# A minibinder against the molybdopterin synthase sulfur carrier subunit

The surface this binder covers is a patch of strands and loops, hydrophobic in the middle, charged at the rim and bordered by the target's C-terminal tail. The target is the molybdopterin synthase sulfur carrier subunit from Alphaproteobacteria, and the 68-residue minibinder meets it with its first and third helices.

Target sequence: MARVMFFGRLRDIAQCSERPVPFDGALSLDAFRRLVASGDDDLARALQAESTRVAVNATIAPRSVDLVIHPGDEVAFMPPFSGG

Starting binder: SEEELPELLFELKKEARKELPKGSEEERVEYGRRRLREFQPEMSPEDEEEFLRDFRLLVRRALRREAQ

In silico complex, binder last:
Amino acid sequence: MARVMFFGRLRDIAQCSERPVPFDGALSLDAFRRLVASGDDDLARALQAESTRVAVNATIAPRSVDLVIHPGDEVAFMPPFSGG
Amino acid sequence: SEEELPELLFELKKEARKELPKGSEEERVEYGRRRLREFQPEMSPEDEEEFLRDFRLLVRRALRREAQ
């Protein structure tokens, strides 16, 4: 399973700071977002937002990269910091 | 800038591991607080605590991985 971390306001939307995400094989980042949201429309919208950045195994992913998520990965979703 | 804060978050996590390899979660978080203030001296207390909450999660995960 992968482990997801929700940064900033995503903690409130997800109602947790982290959770395990069980799945087999590998998923595209987009499919992973849908799995993580698991029918929660507010969370799905927040994870898909262009402004929400992603880090995989402590490496921030470029927005244009076609990422694949494997079991055992740590994935962080990072919304813009609220700066005012 | 706000776009640079995610990069700073991960850089400070790496720095804390290097400087405090045997540091507790609290010690690494306080290290991060001091360094954040050096990098972002005009950050509001509210924004600082938001950053450090995310930083603490990264430190906690890093300590778990280091213990394996």

Each trial makes several replacements in the parent, meaning the best design so far, and is compared with it. Every structure described here, and every effect on binding in either direction, is a computed estimate rather than a measurement.

## The third helix and the charged rim

Q: State whether binder replacements Arg53→Ala and Arg64→Thr are predicted to be favourable or unfavourable for binding.

A: Favourable, and this design becomes the parent. Binder Arg53 lies against target Arg11, positive beside positive, whereas alanine only grazes it. Binder Arg64 sits near target Arg3 and forms a salt bridge with target Glu18; threonine makes no lasting contact. Relief of repulsion plausibly outweighs the lost bridge, though neither replacement can be credited alone.

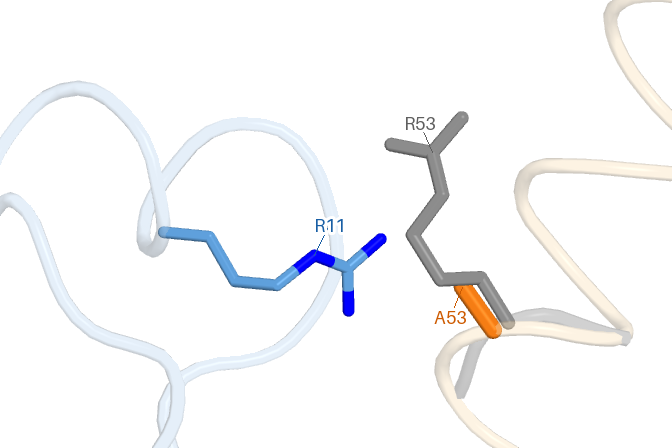
Binder Arg53→Ala beside target Arg11, with the old side chain gray, the new one orange and the target blue. Dashes in these pictures mark polar contacts in a single prediction; the text counts only contacts that most of the models share.

Q: In your opinion, do Lys13→Gln and Arg61→Pro push the binder's predicted affinity up or down?

A: Down, so the parent stays. Either residue at binder position 13 only brushes target Ala58. Proline gives up arginine's packing on target Arg3 and its salt bridge to target Glu74, and binder Arg65 loses its own bridge there too. Proline may also distort the helix.

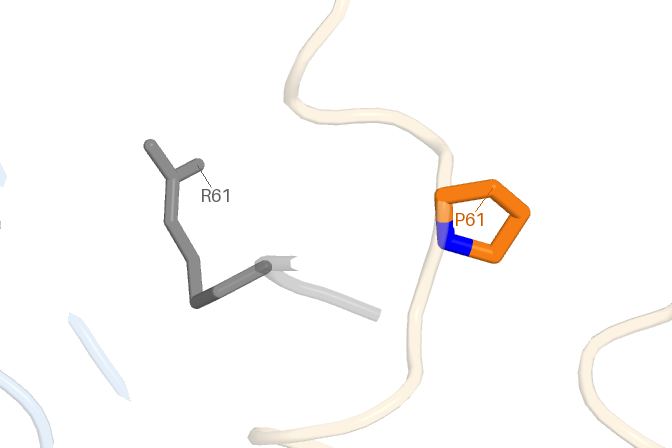
Binder Arg61→Pro, with the old binder laid onto the new pose.

## The hydrophobic centre and its edges

Q: Is modelled complex formation favoured or disfavoured by Leu5→Tyr, Leu58→Tyr and Arg61→His in the binder?

A: Strongly disfavoured. In the parent, Leu5 rests on target Phe81, Leu58 rests on target Phe7, and Arg61 pairs with target Glu74. The variant cannot be placed reliably, so crowding by the tyrosines is only a guess.

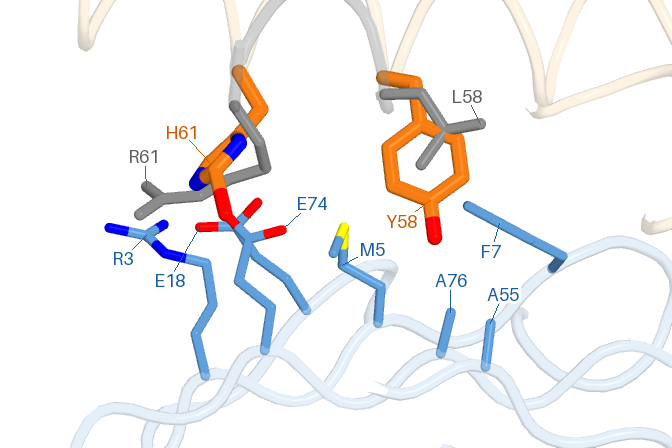
Binder Arg61→His and Leu58→Tyr with target Arg3, Met5, Phe7 and Glu74.

Q: With binder Phe51→Leu and Leu57→Phe, is predicted binding tightened or loosened?

A: Greatly loosened, by the look of it. The parent's Phe51 meets target Phe81, and its Leu57 nestles among target Met5, Phe7, Ser17 and Glu18. No dependable arrangement emerges for the variant. Both positions stay hydrophobic, which suggests that shape matters.

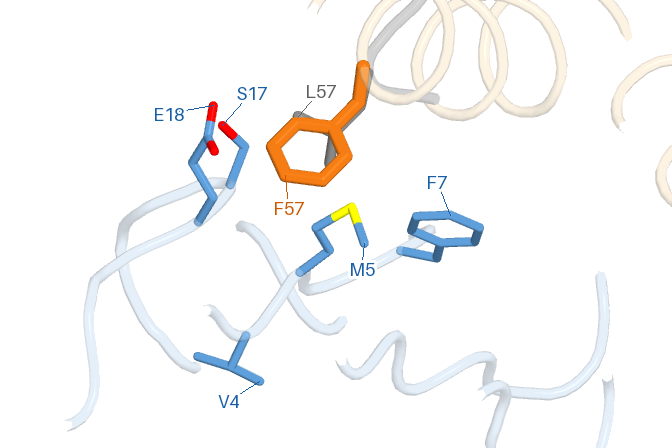
Binder Leu57→Phe, overlaid on the parent's pose, near target Met5, Phe7, Ser17 and Glu18.

Q: State whether binder Glu7→Leu, Glu50→Asp and Leu57→Ile are favourable or unfavourable for computed binding.

A: Very unfavourable. Leucine at position 7 still touches target Ile60 but forfeits the salt bridge to target Arg53. The shorter aspartate loses target Gly8 and Ser82 and scarcely reaches target Phe81. Isoleucine keeps most of the leucine's neighbours, so the lost polar contacts may be the larger cost.

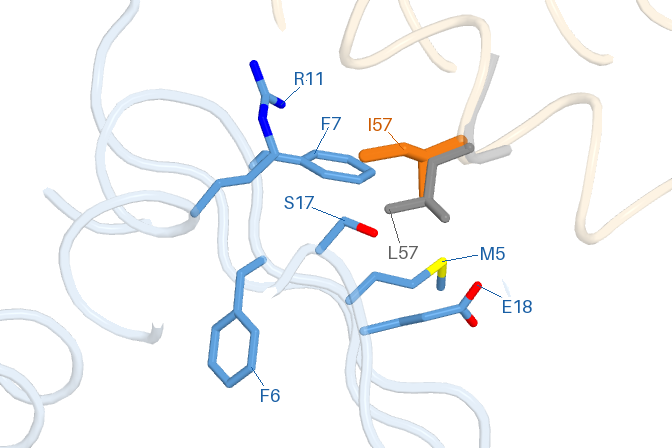
Binder Leu57→Ile among target Met5, Phe7, Arg11 and Ser17.

Q: Would you expect Glu7→Ala, Asp54→Asn and Arg61→Ser to push the binder's modelled affinity up or down?

A: Down. The replacements remove salt bridges to target Arg53, Arg11 and Glu74, respectively. Asparagine keeps the hydrogen bond to the target's Gly8 backbone and makes one to target Arg11, while serine bonds to target Arg3 and Glu74. These neutral links apparently fall short of the charged pairs.

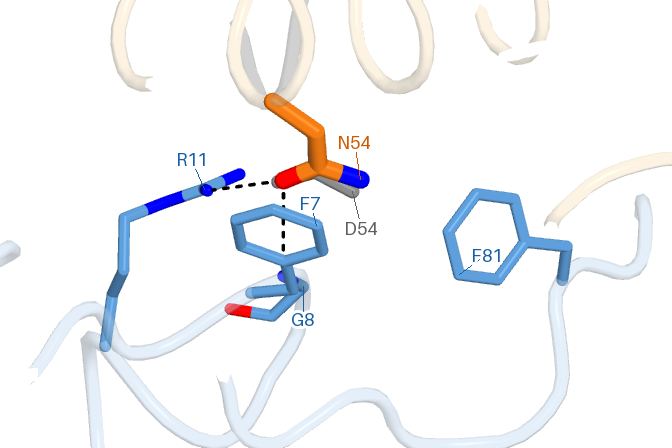
Binder Asp54→Asn with target Phe7, Gly8, Arg11 and Phe81.

Q: Is complex formation predicted to be favoured or disfavoured by binder Met43→Ile, Asp54→Trp and Leu58→Tyr?

A: Heavily disfavoured, with no trustworthy placement. The parent's Met43 sits in a loop without steady target contact, while its Asp54 and Leu58 both touch target Phe7. Large rings may not fit there, and tryptophan cannot supply the charge that pairs with target Arg11.

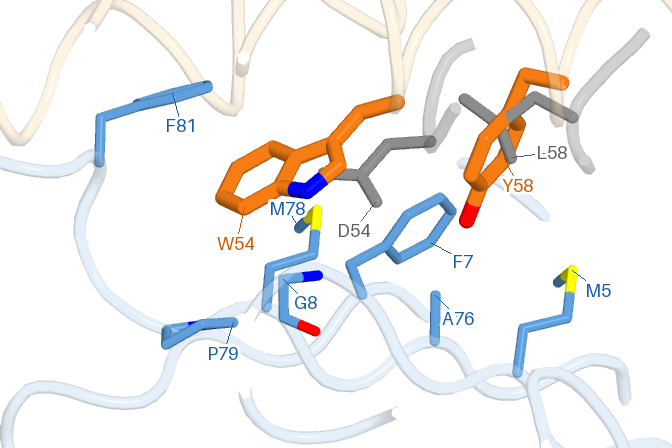
Binder Asp54→Trp and Leu58→Tyr near target Met5, Phe7, Gly8 and Met78.

Q: With Glu4→Thr, Glu50→Asp and Leu57→Val in the binder, is computed binding tightened or loosened?

A: Much loosened, it appears. Position 4 has no stable target partner either way. Aspartate keeps target Phe81 but loses target Gly8 and the hydrogen bond to target Ser82. Valine retains the target's Met5 and Phe7 but not its Ser17 and Glu18. Both side chains may simply be too short.

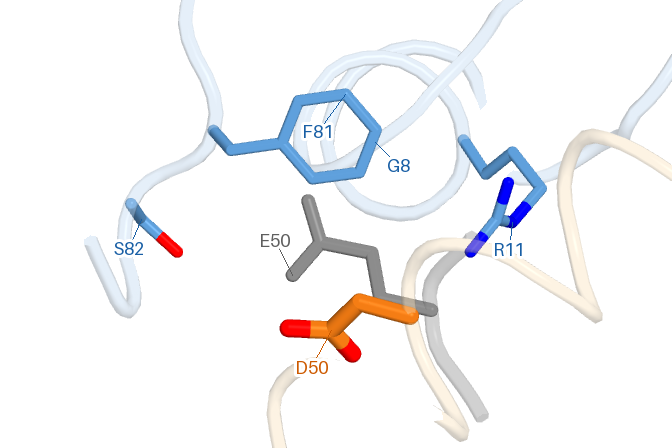
Binder Glu50→Asp with target Gly8, Arg11, Phe81 and Ser82.

Q: State whether binder Leu5→Met, Asp54→Gln and Leu57→Trp are favourable or unfavourable for predicted binding.

A: Markedly unfavourable. Methionine stays on target Phe81, but glutamine loses the polar links to target Gly8 and Arg11, and tryptophan holds only target Met5 and Phe7. The binder shifts, perhaps to accommodate the bulky ring, and its Leu9 and Leu58 leave target Phe7.

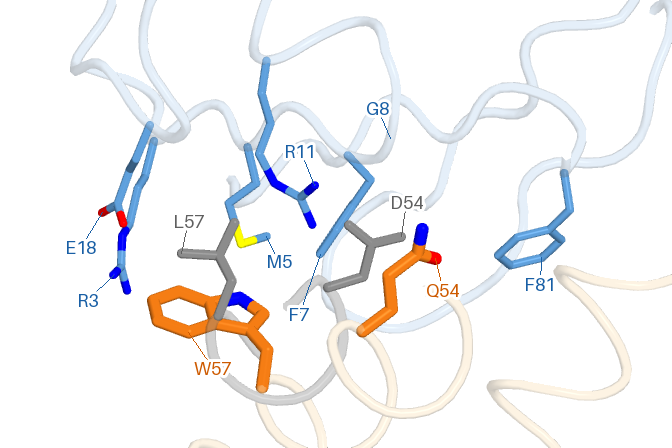
Binder Leu57→Trp and Asp54→Gln near target Met5, Phe7, Gly8 and Arg11.

Q: What is your view: do Phe10→Trp, Asp47→Leu and Leu57→His move the binder's computed affinity up or down?

A: Down. Tryptophan keeps target Ala55, Ala58, Ile60 and Met78 and adds target Ala76. Leucine gains target Phe81 but loses aspartate's hydrogen bond to the target's Gly83 backbone. Histidine lets go of target Glu18 and sets a polar ring against target Met5 and Phe7. The added packing seemingly fails to compensate.

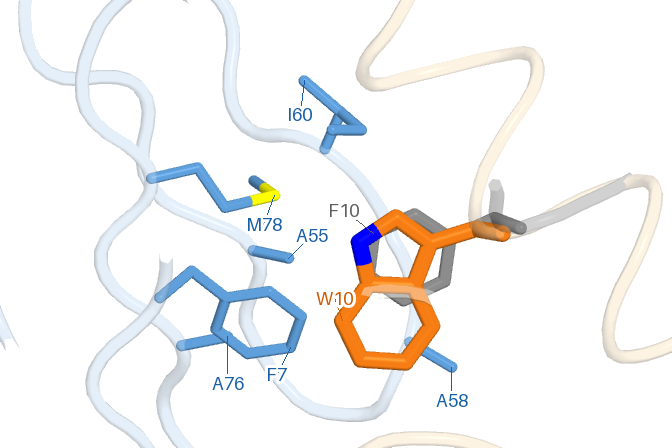
Binder Phe10→Trp among target Ala55, Ala58, Ile60, Ala76 and Met78.

Q: Is modelled complex formation favoured or disfavoured by binder Leu5→Phe, Asp54→Ser and Arg65→Thr?

A: Sharply disfavoured. Phenylalanine maintains contact with target Phe81. Serine still touches target Phe7 but bonds to neither target Gly8 nor target Arg11, and threonine hardly reaches target Glu74. Losing salt bridges at separate points along the third helix is a likely cause.

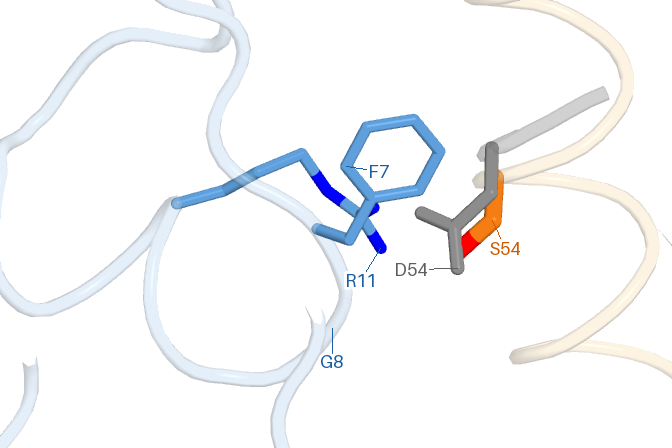
Binder Asp54→Ser with target Phe7, Gly8 and Arg11.

## The first helix and the target's tail

Q: With binder Glu2→Ser, Pro6→Tyr and Glu50→Gln, is predicted binding tightened or loosened?

A: Tightened, by the look of it, and all three pass into the new parent. Where proline only skims the surface, tyrosine lies against target Phe7, Met78, Pro79 and Phe81 and hydrogen-bonds to the Pro79 backbone. Serine brings an idle position onto target Pro80 and bonds to the target's Phe81 backbone. Glutamine keeps glutamate's packing but drops its bond to target Ser82, which binder Asp47 now engages. A fuller grip on the tail probably explains the joint gain.

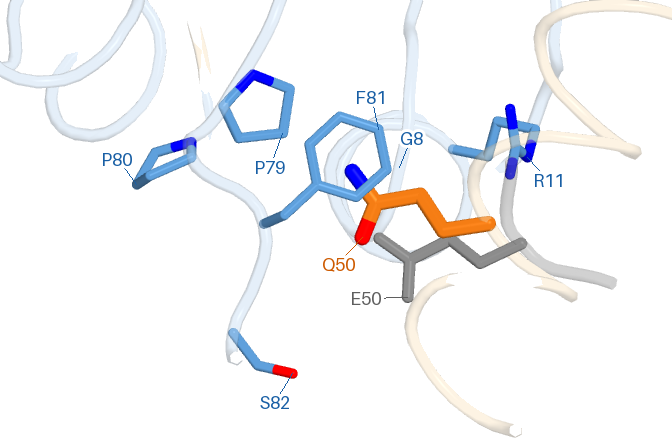
Binder Glu50→Gln near target Gly8, Phe81 and Ser82.

Q: State whether binder Glu3→Asp, Glu4→Asp and Arg37→Gln are expected to be favourable or unfavourable for binding.

A: Favourable, and this becomes the parent. Binder Glu3 forms a salt bridge with target Arg53, while aspartate pairs with both target Arg53 and Arg63. That may account for the gain, although positions 4 and 37, which have no steady target contact, could contribute indirectly.

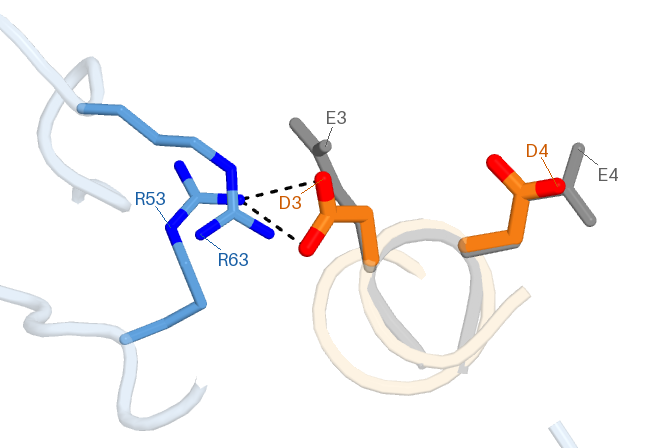
Binder Glu3→Asp and Glu4→Asp with target Arg53 and Arg63.

## The target's aromatic rings and their surroundings

Q: Would you say Leu9→Trp, Phe51→Val and Asp54→Leu push the binder's predicted affinity up or down?

A: Far down. The parent's Leu9 and Asp54 touch target Phe7, and its Phe51 touches target Phe81. The variant's placement is too uncertain to read, but leucine cannot reproduce aspartate's bonds to target Gly8 and Arg11.

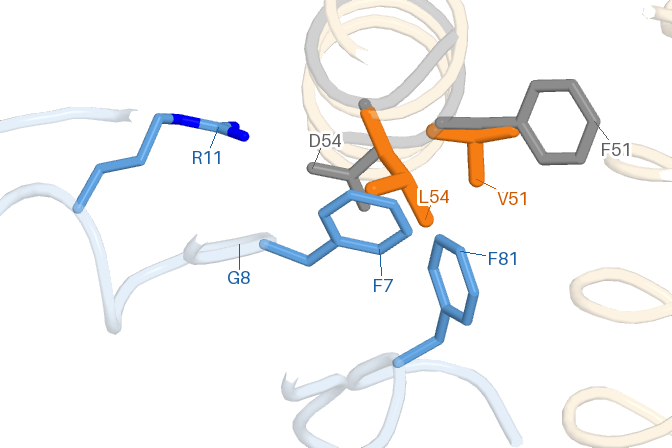
Binder Asp54→Leu and Phe51→Val, overlaid on the parent's pose, near target Phe7, Gly8, Arg11 and Phe81.

Q: Is computed complex formation favoured or disfavoured by binder Ser2→Leu, Glu7→Ile and Phe51→Val?

A: Strongly disfavoured. Leucine meets target Pro80 and Phe81 but lacks serine's hydrogen bond. Position 7 touches target Ile60 before and after, and valine still reaches target Phe81. Elsewhere, binder Asp47 loses target Ser82 and binder Leu9 loses target Phe7, suggesting a poorer fit around the tail.

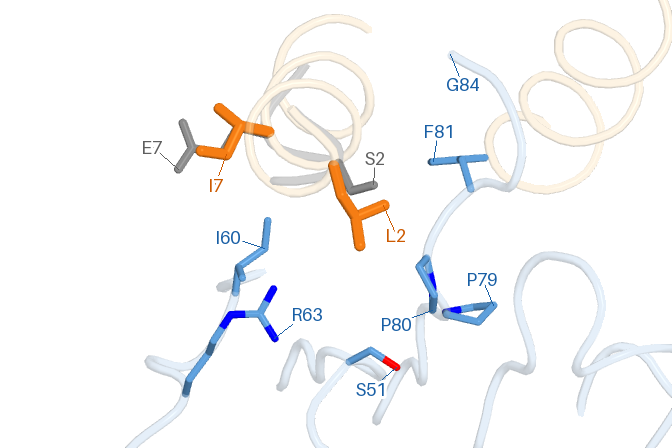
Binder Ser2→Leu and Glu7→Ile with target Ile60, Pro80 and Phe81.

Q: With binder Asp54→Leu, Arg61→Glu and Arg65→Tyr, is modelled binding tightened or loosened?

A: Greatly loosened, it seems, and no convincing complex appears. These positions carry the parent's salt bridges to target Arg11, Glu18 and Glu74. None of the new side chains can preserve its predecessor's pairing, and glutamate might repel the target's acids.

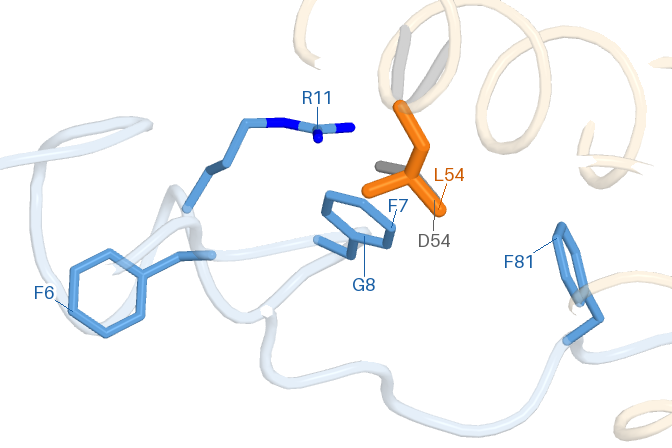
Binder Asp54→Leu, overlaid on the parent's pose, beside target Phe7, Gly8 and Arg11.

Q: State whether binder Ser2→Trp and Arg61→His are favourable or unfavourable for predicted binding.

A: Unfavourable, so the parent stands. Tryptophan loses serine's hold on target Pro80 and Phe81. Histidine hydrogen-bonds to target Arg3 and touches target Met5 and Glu74, but lacks arginine's salt bridges to target Glu18 and Glu74. Binder Asp3 also loses target Arg63. These losses presumably outweigh the new contacts.

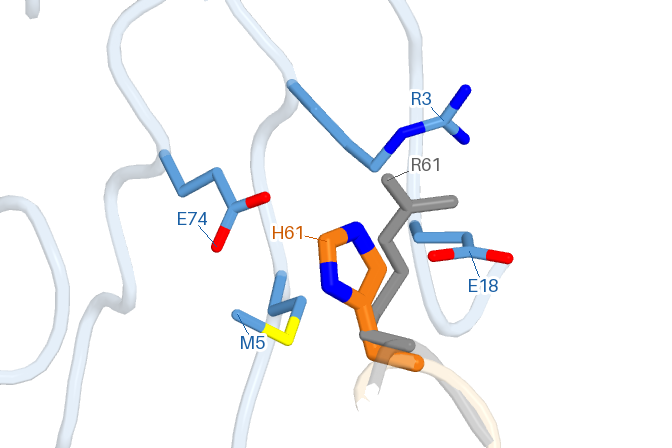
Binder Arg61→His with target Arg3, Met5, Glu18 and Glu74.

## The whole interface

The best design carries Glu2→Ser, Glu3→Asp, Glu4→Asp, Pro6→Tyr, Arg37→Gln, Glu50→Gln, Arg53→Ala and Arg64→Thr. It is predicted to fare far better than the start, and its interface is modelled with confidence.

Final binder: SSDDLYELLFELKKEARKELPKGSEEERVEYGRRRLQEFQPEMSPEDEEQFLADFRLLVRRALTREAQ

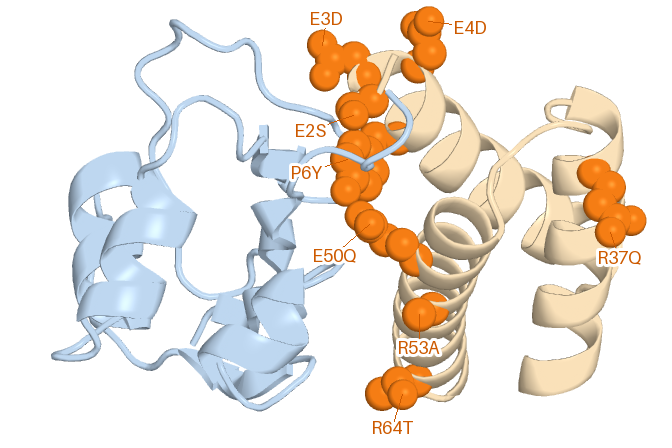
The final complex, with the target pale blue, the binder pale orange and side chains that differ from the start as orange spheres.

Because replacements come in groups, preferences at single positions are inferences. In the centre, the predictions favour binder leucines at 9, 57 and 58 around target Phe7, binder Phe10 by target Ile60 and Met78, and binder Leu5 and Phe51 against target Phe81. Along the tail they favour side chains that hydrogen-bond to the target's backbone, as binder Ser2, Tyr6 and Asp47 do, plus the reach of glutamine or glutamate at binder position 50.

At the rim they favour complementary charges: binder Asp3 facing target Arg53 and Arg63, binder Asp54 facing target Arg11 and the Gly8 backbone, and binder Arg61 and Arg65 facing target Glu74. Every trial that replaces binder Asp54, Leu57 or Arg61 fares worse. The predictions argue against a positive charge beside target Arg11, proline within the third helix, bulky rings at binder positions 54, 57 and 58, and trading polar anchors for extra hydrophobic contact.